Engineer: The target is the DUF370 domain-containing protein from Fictibacillus.
Target sequence: MLIHLGEDEVIPSKEILAIMDYASFTASALAKGFLSLQQEKKSLTSLCDAQPKSVVITDRQIYLSPLSAATLKKRAEDKGFLGQSWSLK
Starting nanobody, numbered straight along the chain: QVQLVESGGGLVQAGGSLRLSCAASGYTSSILITGWYRQAPGKERELVAGILSIRGSTYYADSVKGRFTISRDNAKNTVYLQMNSLKPEDTAVYYCAAVTFVSLSEDYWGQGTQVTVSS

The predicted pose of the binder on its target:
Amino acid sequence: MLIHLGEDEVIPSKEILAIMDYASFTASALAKGFLSLQQEKKSLTSLCDAQPKSVVITDRQIYLSPLSAATLKKRAEDKGFLGQSWSLK
Amino acid sequence: QVQLVESGGGLVQAGGSLRLSCAASGYTSSILITGWYRQAPGKERELVAGILSIRGSTYYADSVKGRFTISRDNAKNTVYLQMNSLKPEDTAVYYCAAVTFVSLSEDYWGQGTQVTVSS
């Protein structure tokens, strides 16, 4: 089962560990530092030129998506695979 | 919400080792990232290492890569920083910090532990 993250990026839904709002995530200095170190290690893939709307954590990669966390969560829920256990509570 | 208590700091000779501990209490299941920062006198705090609780992925600043190892013991709600091959420039107050799923905009901080590396 594949989920479209924006642009040409499509990933297996089973690899998604968490989907979070970008602005909320980056309000934390620790989380910003984490993303910066991920980019230096090439473990961060940005799918947008403008400010991202969501952060998607997977088994191997972290994606910055131009689609909102709500949009991606709805796509995941339409597939019935994740529930909402790893979304912002 | 979450409380963090560091321990393990002290005085050590260059080339020596120390292991720092960060014990978490409270809503520890909500922790997303735990990290170590350090601040030397007159310098800004810098992120040294971090660990993602979901997967255990680890991240290091270039200045400590290969010498420091961050790890987690979930049963004890404790994150460790093993510091090997210590140098005088590693002298700083080391702070444990965490961000949670519940309040992504708020970082939680410990009180800090002093590490002093003598030549």
């Amino acid at each position: 089962m594949l989920i479209h993250l924006g642009e040409d990026e499509v990933i297996p839904s089973k690899e998604i560990l968490a989907i979070m709002d970008y602005a909320s995530f980056t309000a934390s200095a620790l989380a910003k530092g984490f993303l910066s170190l991920q980019q230096e290690k090439k473990s961060l893939t940005s799918l947008c030129d403008a400010q991202p709307k969501s952060v998607v954590i997977t088994d191997r990669q972290i994606y910055l998506s131009p689609l909102s966390a709500a949009t991606l969560k709805k796509r995941a829920e339409d597939k019935g695979f994740l529930g909402q256990s790893w979304s912002l509570k | 919400q979450v409380q963090l208590v560091e321990s393990g700091g002290g005085l050590v000779q260059a080339g020596g080792s120390l292991r720092l501990s960060c014990a978490a209490s409270g809503y520890t299941s909500s922790i997303l990232i735990t990290g170590w920062y350090r601040q030397a006198p007159g310098k800004e705090r810098e992120l040294v290492a971090g660990i993602l609780s979901i997967r255990g992925s680890t991240y290091y600043a270039d200045s400590v890569k290969g010498r420091f190892t961050i790890s987690r013991d979930n049963a004890k709600n404790t994150v460790y920083l093993q510091m090997n091959s210590l140098k005088p420039e590693d002298t700083a107050v080391y702070y444990c910090a965490a961000v949670t799923f519940v309040s992504l905009s708020e970082d939680y901080w410990g009180q800090g532990t002093q590490v002093t590396v003598s030549s």
Interfaces were generated by a model and their effects on binding predicted by scoring them, so structures and outcomes alike are computed, not measured. Trial 1 makes two replacements in the starting design: Arg55→Met in CDR2 and Ala97→Leu in CDR3. What did the old residues do, and what happens?

Analyst: Arg55 packs against the target's Leu17 and Asp59 and hydrogen-bonds to the backbone of Asp59. Ala97 only grazes the target's Leu30. With both replaced, the design ranks worse, and the starting design stays the current lead. The model can't place either new side chain reliably, so the contacts don't explain the drop. Met does lack the charge that Arg could offer the acidic Asp59.

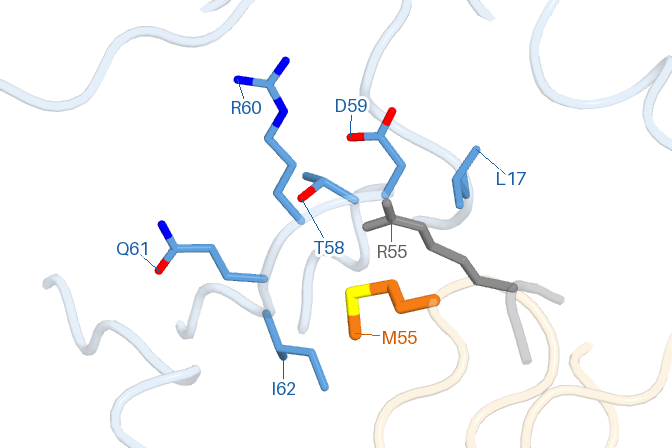
Arg55→Met, with the old side chain in gray, the new one in orange and the target's residues, including Leu17, Asp59 and Arg60, in blue. Here and below, any dashes link polar atoms that lie close in one sampled model; only those that persist from model to model count as bonds in the text.

Engineer: Trial 2 goes back to the starting design and makes Tyr59→Thr at the end of CDR2 and Phe101→Ile in CDR3. Does a smaller side chain at each position help or hurt?

Analyst: Tyr59 packs on the target's Phe34 and Leu37, while Phe101 lightly touches its Met20 and Leu88. The pair comes out far ahead in the prediction and becomes the current lead. Thr59 still packs on Phe34 and Leu37, and it adds hydrogen bonds to the backbone of Leu37 and Gln38. Ile101 packs on Leu88. Elsewhere, Arg55 now also reaches the target's Arg60, though Leu104 lets go of Phe25. A compact, polar Thr probably suits a spot that offers both greasy surface and open backbone, but the trial doesn't separate the two replacements.

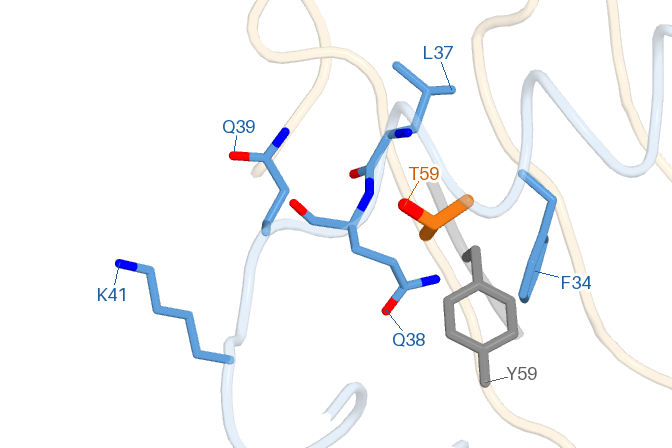
Tyr59→Thr beside the target's Phe34, Leu37 and Gln38.

Engineer: So the lead now carries Thr59 and Ile101. Trial 3 works within CDR3: Val99→Asn and Ile101→Phe, the second restoring the original residue. What were Val99 and Ile101 doing?

Analyst: Val99 packs on the target's Ser28 and Leu30, and Ile101 on its Leu88. Computed binding goes up, and both replacements are kept. Oddly, the new side chains touch the target more lightly than the old ones: Asn99 brushes Ser28, Leu30 and Ala31, and Phe101 brushes Ser85 and Lys89. The gains lie nearby, where Leu104 regains Phe25, Ser105 packs on Ala27, and Asp107 packs on Ser28. A better-settled loop is one possible reading, but the direct contacts don't explain the improvement.

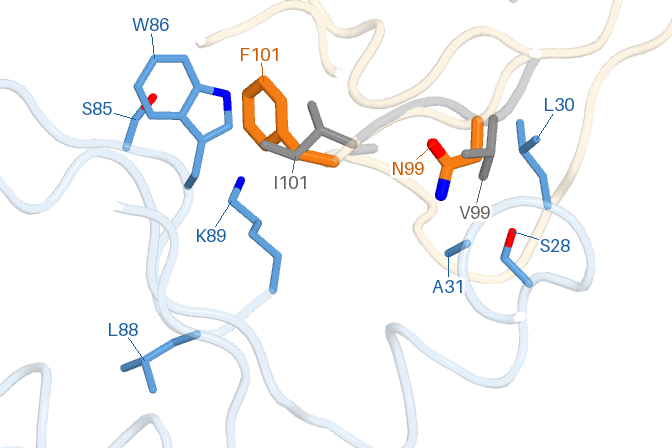
Val99→Asn and Ile101→Phe, with the target's Ser28, Leu30, Ser85 and Lys89 among the residues drawn.

Engineer: Trial 4 combines three replacements: Arg55→Gly, Thr59→Tyr and Ser105→Thr. The middle one brings back the starting residue. What is at stake?

Analyst: Arg55 packs on the target's Leu17, Asp59 and Arg60 and hydrogen-bonds to the backbone of Thr58, Asp59 and Arg60. Thr59 packs on Phe34, Leu37 and Gln38 and bonds to the backbone of Leu37. Ser105 sits on Ala27. The triple change is expected to be a much weaker binder, so the current lead stands. Gly55 merely grazes Leu17, Tyr59 keeps its packing but loses its hydrogen bond, and Thr105 touches Ser24 and Ala27 lightly. Asn99 gains a hydrogen bond to Ser28. The likely cost is the lost hydrogen bonding, though no single replacement can be blamed.

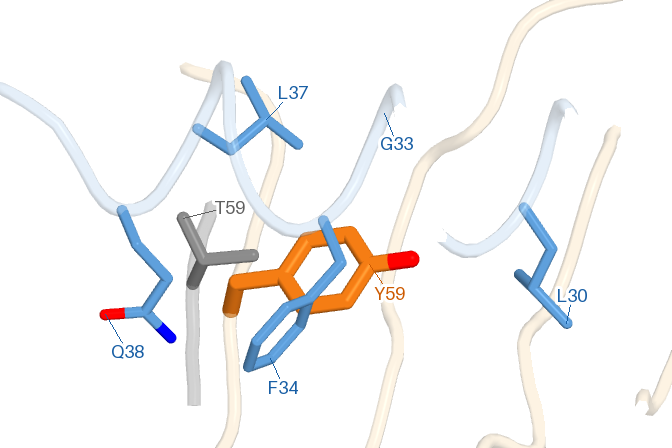
Thr59→Tyr near the target's Phe34, Leu37 and Gln38.

Engineer: Trial 5 spans all three loops: Leu32→Met in CDR1, Ile54→Ser in CDR2 and Asp107→Leu in CDR3.

Analyst: In the lead, Leu32 packs on the target's Met20 and Phe25, and Ile54 on its Leu17 and Ile57. Asp107 packs on Ser28, hydrogen-bonds to it, and also bonds to the backbone of Ala29 and Leu30. With the three replaced, the design ranks far worse and isn't kept. Met32 holds the same two contacts. Ser54 barely reaches its neighbors, and Leu107 packs on Leu30 without any of the hydrogen bonds. Ser is small and polar for a greasy patch, and Leu has no polar group to replace Asp's, so either could contribute.

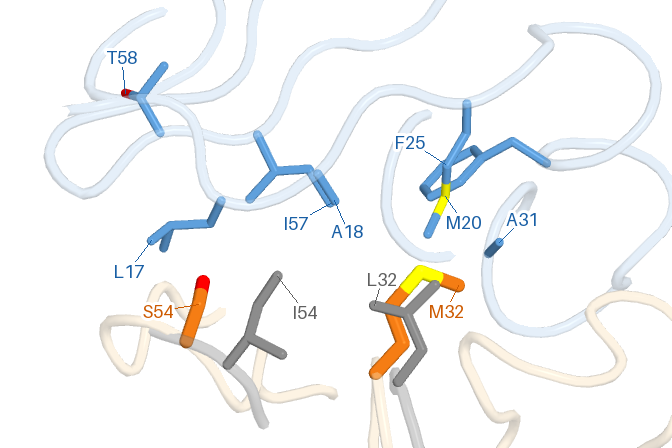
Leu32→Met and Ile54→Ser, with the target's Leu17, Met20, Phe25 and Ile57 among the residues drawn.

Engineer: Trial 6 touches two of those regions more gently: Ile54→Val and Asp107→Glu, plus Asn99→Val, which restores the starting residue. Does keeping the chemistry similar help?

Analyst: The old contacts are as before: Ile54 on the target's Leu17 and Ile57, Asn99 lightly on Ser28, Leu30 and Ala31, and Asp107 bonded to Ser28 and the backbone of Ala29 and Leu30. Even so, the prediction puts this design far behind the current lead. Val54 keeps Leu17 but loses Ile57, Val99 packs on Leu30, and Glu107 keeps every contact listed for Asp. Ser105 also loses Ala27. Val is slightly smaller than Ile, and Glu longer than Asp, but these contacts don't account for so large a drop.

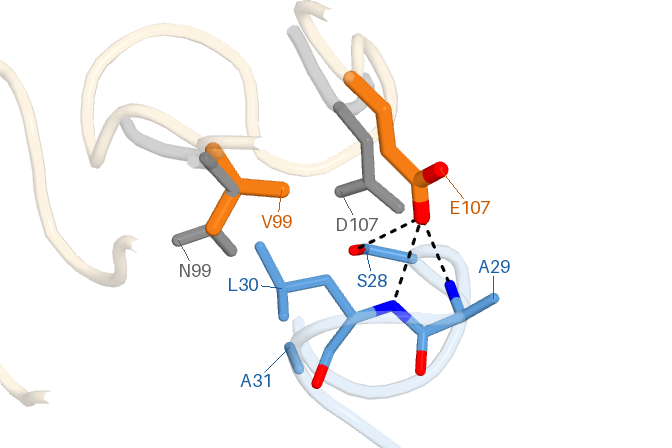
Asn99→Val and Asp107→Glu around the target's Ser28, Ala29, Leu30 and Ala31.

Engineer: Trial 7 pairs Ile33→Leu in CDR1 with Ser105→Tyr in CDR3. The first barely alters size or greasiness. What does the pair do?

Analyst: Ile33 nestles among the target's Phe25, Leu30, Ala31 and Phe34, and Ser105 packs on Ala27. Computed binding goes down, so neither replacement is carried forward. Leu33 keeps three of its four neighbors but loses Phe25. Tyr105 only skims Ser24, Ala27 and Ser28. A bulky Tyr may fit poorly where a small Ser sat, but the Leu could share the blame.

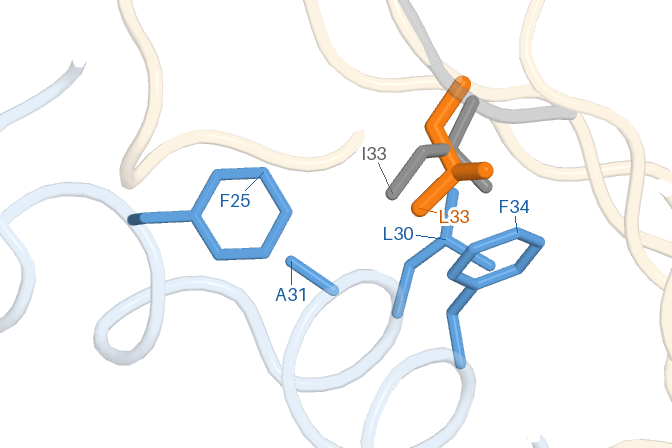
Ile33→Leu among the target's Phe25, Leu30, Ala31 and Phe34.

Engineer: Trial 8 stays in CDR3, with Phe101→Met and Ser105→Ala.

Analyst: Phe101 makes light contact with the target's Ser85 and Lys89, and Ser105 packs on Ala27. The result is level with the current lead, which therefore stays in place. Met101 packs on Ser85, and Ala105 still packs on Ala27. Ser105 has no hydrogen bond to the target here, so removing its hydroxyl plausibly costs little.

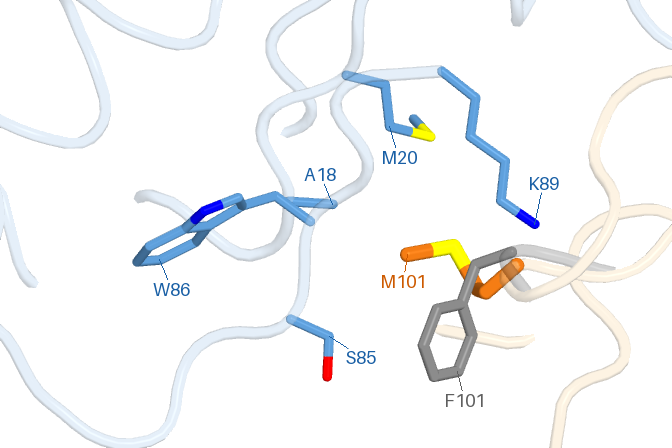
Phe101→Met, with the target's Met20, Ser85, Trp86 and Lys89 among the residues drawn.

Engineer: Trial 9 is bolder: Gly50→Ala in CDR2, with Ser105→Asp and Asp107→Phe in CDR3. The negative charge disappears from 107 and another appears at 105.

Analyst: Gly50 just touches the target's Phe34, Ser105 packs on Ala27, and Asp107 has its bonds to Ser28 and the backbone of Ala29 and Leu30. This version is expected to be a far weaker binder, and the lead is unchanged. None of the three new residues settles into a dependable position in the model, so there are no contacts to interpret. Phe's side chain can't form Asp's hydrogen bonds, which may be part of the loss.

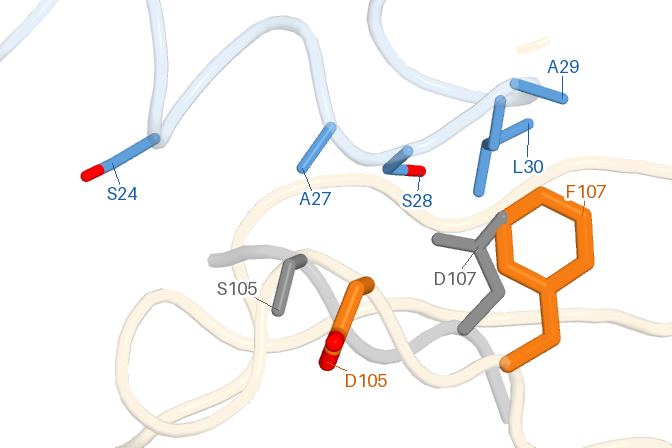
Ser105→Asp and Asp107→Phe near the target's Ala27, Ser28, Ala29 and Leu30.

Engineer: Trial 10 makes Leu32→Ile in CDR1 and Arg55→Ser in CDR2. Arg55 has a long list of contacts in the current lead. Does the design need them?

Analyst: Arg55 packs on the target's Leu17, Asp59 and Arg60, with hydrogen bonds to the backbone of Thr58, Asp59 and Arg60; Leu32 packs on Met20 and Phe25. The predicted ranking doesn't move, so the lead is retained. Ser55 has only light contacts, while Ile32 trades Met20 for Trp86. New hydrogen bonds appear from Ser57 to Gln38 and from Asn99 to Ser28, perhaps offsetting the loss of Arg's. In this pairing, at least, Arg55 looks dispensable.

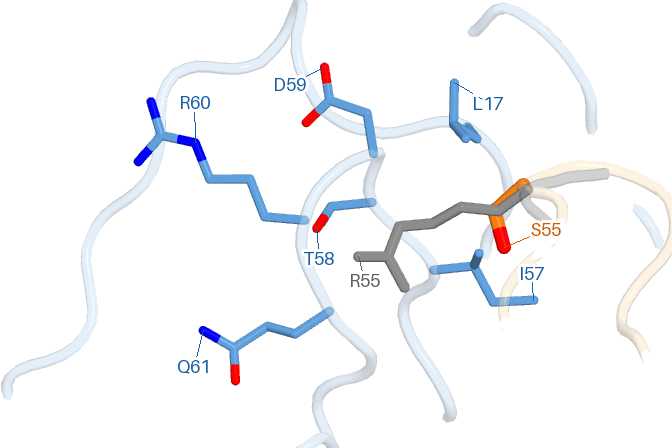
Arg55→Ser, with the target's Leu17, Thr58, Asp59 and Arg60 among the residues drawn.

Engineer: Trial 11 rewrites three neighbors in CDR2: Arg55→Gly, Gly56→His and Ser57→Ile.

Analyst: Arg55 has the contacts just described, Gly56 has no steady contact, and Ser57 lightly touches the target's Phe34. The trio ranks better and becomes the current lead. Gly55 is nearly contact-free, but His56 packs on Asp59 and hydrogen-bonds to it through both side chain and backbone. Ile57 packs on the target's Phe34, Asp59, Arg60, Gln61 and Ile62. A polar His beside an acidic residue and a greasy Ile near Phe34 and Ile62 are sensible matches, and together they may replace what Arg55 supplied.

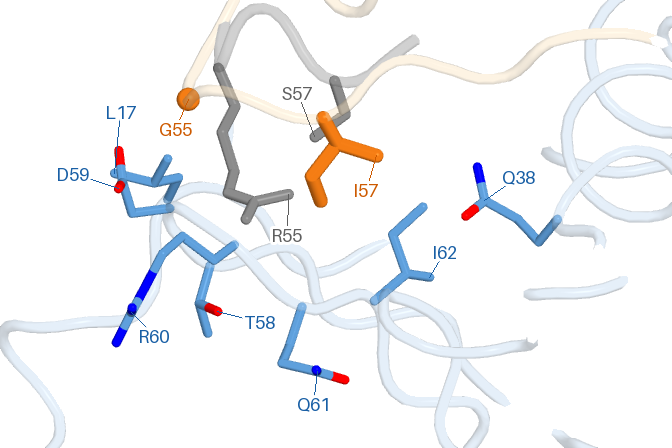
Arg55→Gly and Ser57→Ile, with the target's Leu17, Asp59, Arg60 and Ile62 among the residues drawn.

Engineer: With Gly55, His56 and Ile57 in the lead, trial 12 brings in larger rings: Leu52→Trp and Thr59→His, both in CDR2.

Analyst: Leu52 packs on the target's Phe34 and Ile57. Thr59 packs on Phe34, Leu37 and Gln38, with its hydrogen bond to the backbone of Leu37. The new pair falls far behind in the prediction and is dropped. Trp52 gathers Met20, Phe25, Ile57 and Ile62 but leaves Phe34. His59 keeps its packing and bonds to Gln38 instead of Leu37's backbone. Meanwhile, the binder's Ile54 loses the target's Ile57, and the binder's Ile57 loses Phe34. Trp's bulk may be disturbing its neighbors, though His59 isn't cleared.

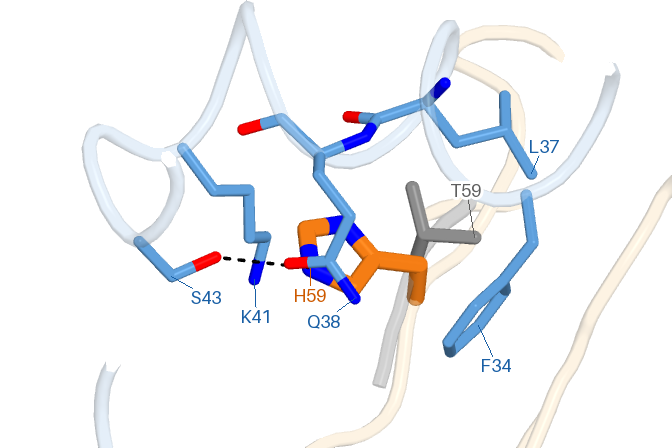
Thr59→His near the target's Phe34, Leu37 and Gln38.

Engineer: Trial 13 repeats Leu32→Ile, now with Ile54→Thr.

Analyst: Leu32 packs on the target's Met20 and Phe25; Ile54 now packs on its Leu17, Ile57 and Trp86. Computed binding goes down, and the lead stands. Ile32 keeps only Met20, and Thr54 keeps only Leu17. A new backbone-to-backbone hydrogen bond between Leu104 and the target's Ser28 doesn't rescue the design. Thr is more polar than Ile, a plausible handicap among greasy neighbors.

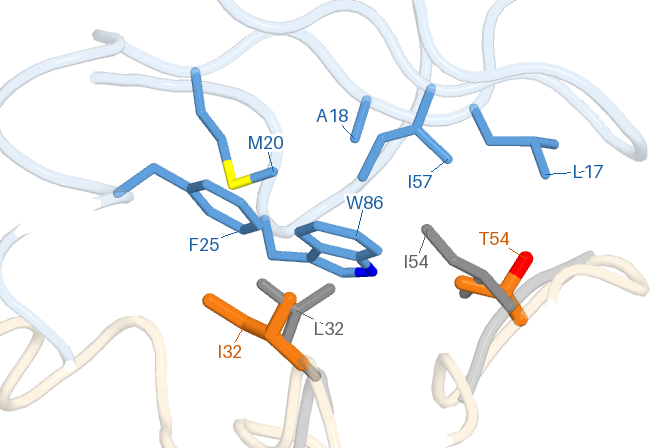
Leu32→Ile and Ile54→Thr, with the target's Leu17, Met20, Phe25 and Trp86 among the residues drawn.

Engineer: Trial 14 replaces one residue per loop: Ile33→Val, Leu52→Tyr and Asp107→Phe.

Analyst: Ile33 packs on the target's Phe25, Leu30, Ala31 and Phe34, and Leu52 on its Phe34 and Ile57. Asp107 bonds to Ser28 and the backbone of Ala29 and Leu30. The triple change ranks far worse, leaving the lead as it was. Again, the model offers no trustworthy placement for the new residues. Losing Asp107's polar group is a likely contributor, but the trial can't isolate it.

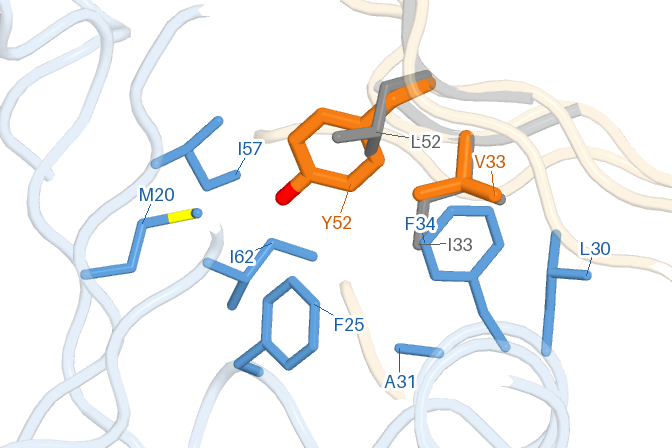
Ile33→Val and Leu52→Tyr, laid onto the earlier design's pose, with the target's Phe25, Leu30, Phe34 and Ile57 among the residues drawn.

Engineer: Trial 15 enlarges two CDR2 positions: Gly50→Leu and Ile54→Tyr.

Analyst: Gly50 brushes the target's Phe34, while Ile54 packs on Leu17, Ile57 and Trp86. The larger pair is expected to be a much weaker binder and isn't adopted. Leu50 does pack on Phe34, but Tyr54 retains only Leu17. The binder's Lys65 also ends up near the target's Lys41, an unfavorable pairing of like charges. Added bulk may have shifted the loop, with either replacement responsible.

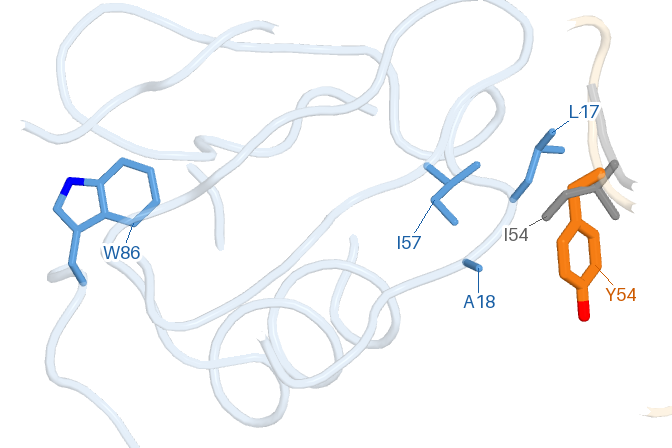
Ile54→Tyr near the target's Leu17, Ile57 and Trp86.

Engineer: Trial 16 changes charge in CDR3: Phe101→Glu adds a negative one, and Asp107→Asn removes one.

Analyst: In this lead, Phe101 packs on the target's Met20 and Trp86, and Asp107 keeps its three hydrogen bonds. The variant ranks worse, so both originals stay. Glu101 finds no steady partner, and Asn107 just grazes Ser28 and Leu30, with no hydrogen bonds. A charged Glu is a poor substitute for an aromatic ring beside Met and Trp, and Asn, though polar, lacks Asp's charge.

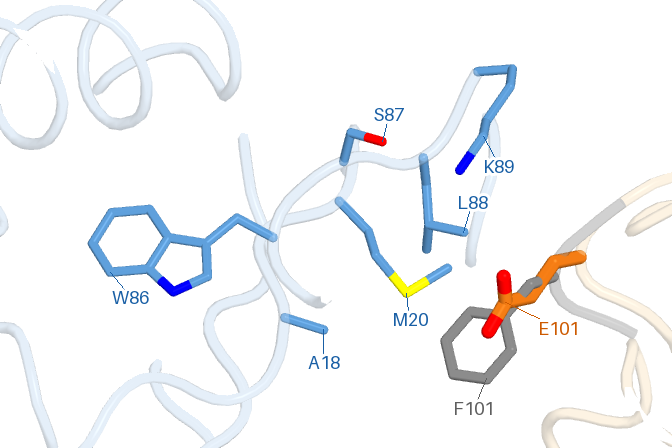
Phe101→Glu, with the target's Met20, Trp86 and Lys89 among the residues drawn.

Engineer: Trial 17 makes two more polar replacements in CDR3: Leu104→Gln and Ser105→Arg.

Analyst: Leu104 packs on the target's Met20 and Ser24, and Ser105 on its Ala27. The prediction shows no real difference, and the lead is kept. Gln104 hydrogen-bonds to the backbone of Phe25, which may make up for the lost packing. Arg105 lightly touches Ala27 and Ser28.

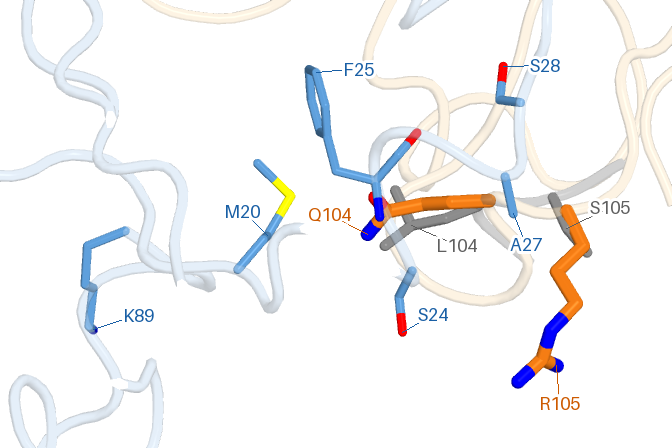
Leu104→Gln and Ser105→Arg, with the target's Met20, Ser24, Phe25 and Ala27 among the residues drawn.

Engineer: Trial 18 trims Leu32→Val in CDR1 and tries Ser105→Tyr again.

Analyst: Leu32 packs on the target's Met20 and Phe25, and Ser105 on Ala27. The pair comes out behind in the prediction and isn't kept. Val32 only skims Phe25, while Tyr105 does pack on Ala27. Val's shorter side chain probably gives up useful greasy contact, though Tyr105 may contribute.

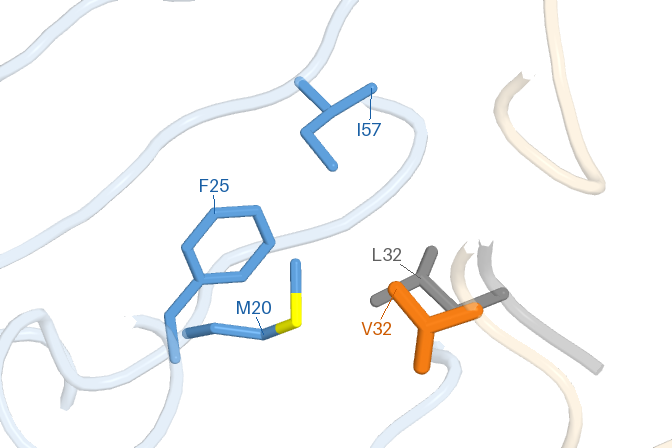
Leu32→Val near the target's Met20 and Phe25.

Engineer: Which design is best overall, then?

Analyst: The lead from trial 11, predicted to be a far stronger binder than the starting design. It differs by Tyr59→Thr, Val99→Asn, Arg55→Gly, Gly56→His and Ser57→Ile; position 101 is back to Phe.
Final sequence: QVQLVESGGGLVQAGGSLRLSCAASGYTSSILITGWYRQAPGKERELVAGILSIGHITTYADSVKGRFTISRDNAKNTVYLQMNSLKPEDTAVYYCAANTFVSLSEDYWGQGTQVTVSS

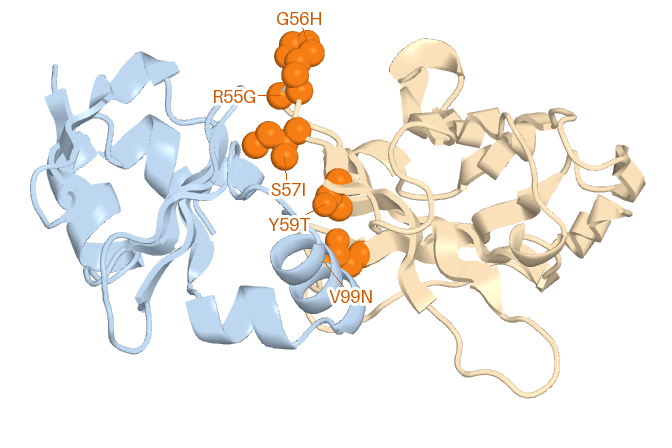
The whole final complex, with the target in pale blue, the binder in pale orange and the side chains that differ from the start as orange spheres.

Engineer: What does this target want from a binder?

Analyst: The predictions favor a greasy core with polar contacts around it. In the binder, Leu32, Ile33, Leu52, Ile54 and Ile57 supply the core, against the target's Leu17, Met20, Phe25, Leu30, Phe34, Ile57 and Ile62. Position 54 looks demanding: Ser, Val, Thr and Tyr all arrived in designs that ranked worse, always with partners. Position 32 is less clear, since Ile was neutral in one pairing and behind in another.

Asp107 is the main polar anchor, bonding to the target's Ser28 and the backbone of Ala29 and Leu30. Leu, Glu, Phe and Asn there all came in losing combinations, so keeping Asp is the safer choice. At 59, favor a compact Thr that can reach Leu37's backbone; designs with Tyr or His fared worse. His56 suits the acidic Asp59, and with it and Ile57 in place, Arg55 isn't needed.

Position 105 tolerates Ala or Arg, but both designs with Tyr fell behind. Leu104 can apparently become Gln. At 101, Phe or Met is preferable to Glu. Avoid bulk at positions 50 and 52, and polar side chains in the greasy core. Most of these replacements were tested in groups, so each lesson is a lead to test singly, not a settled rule.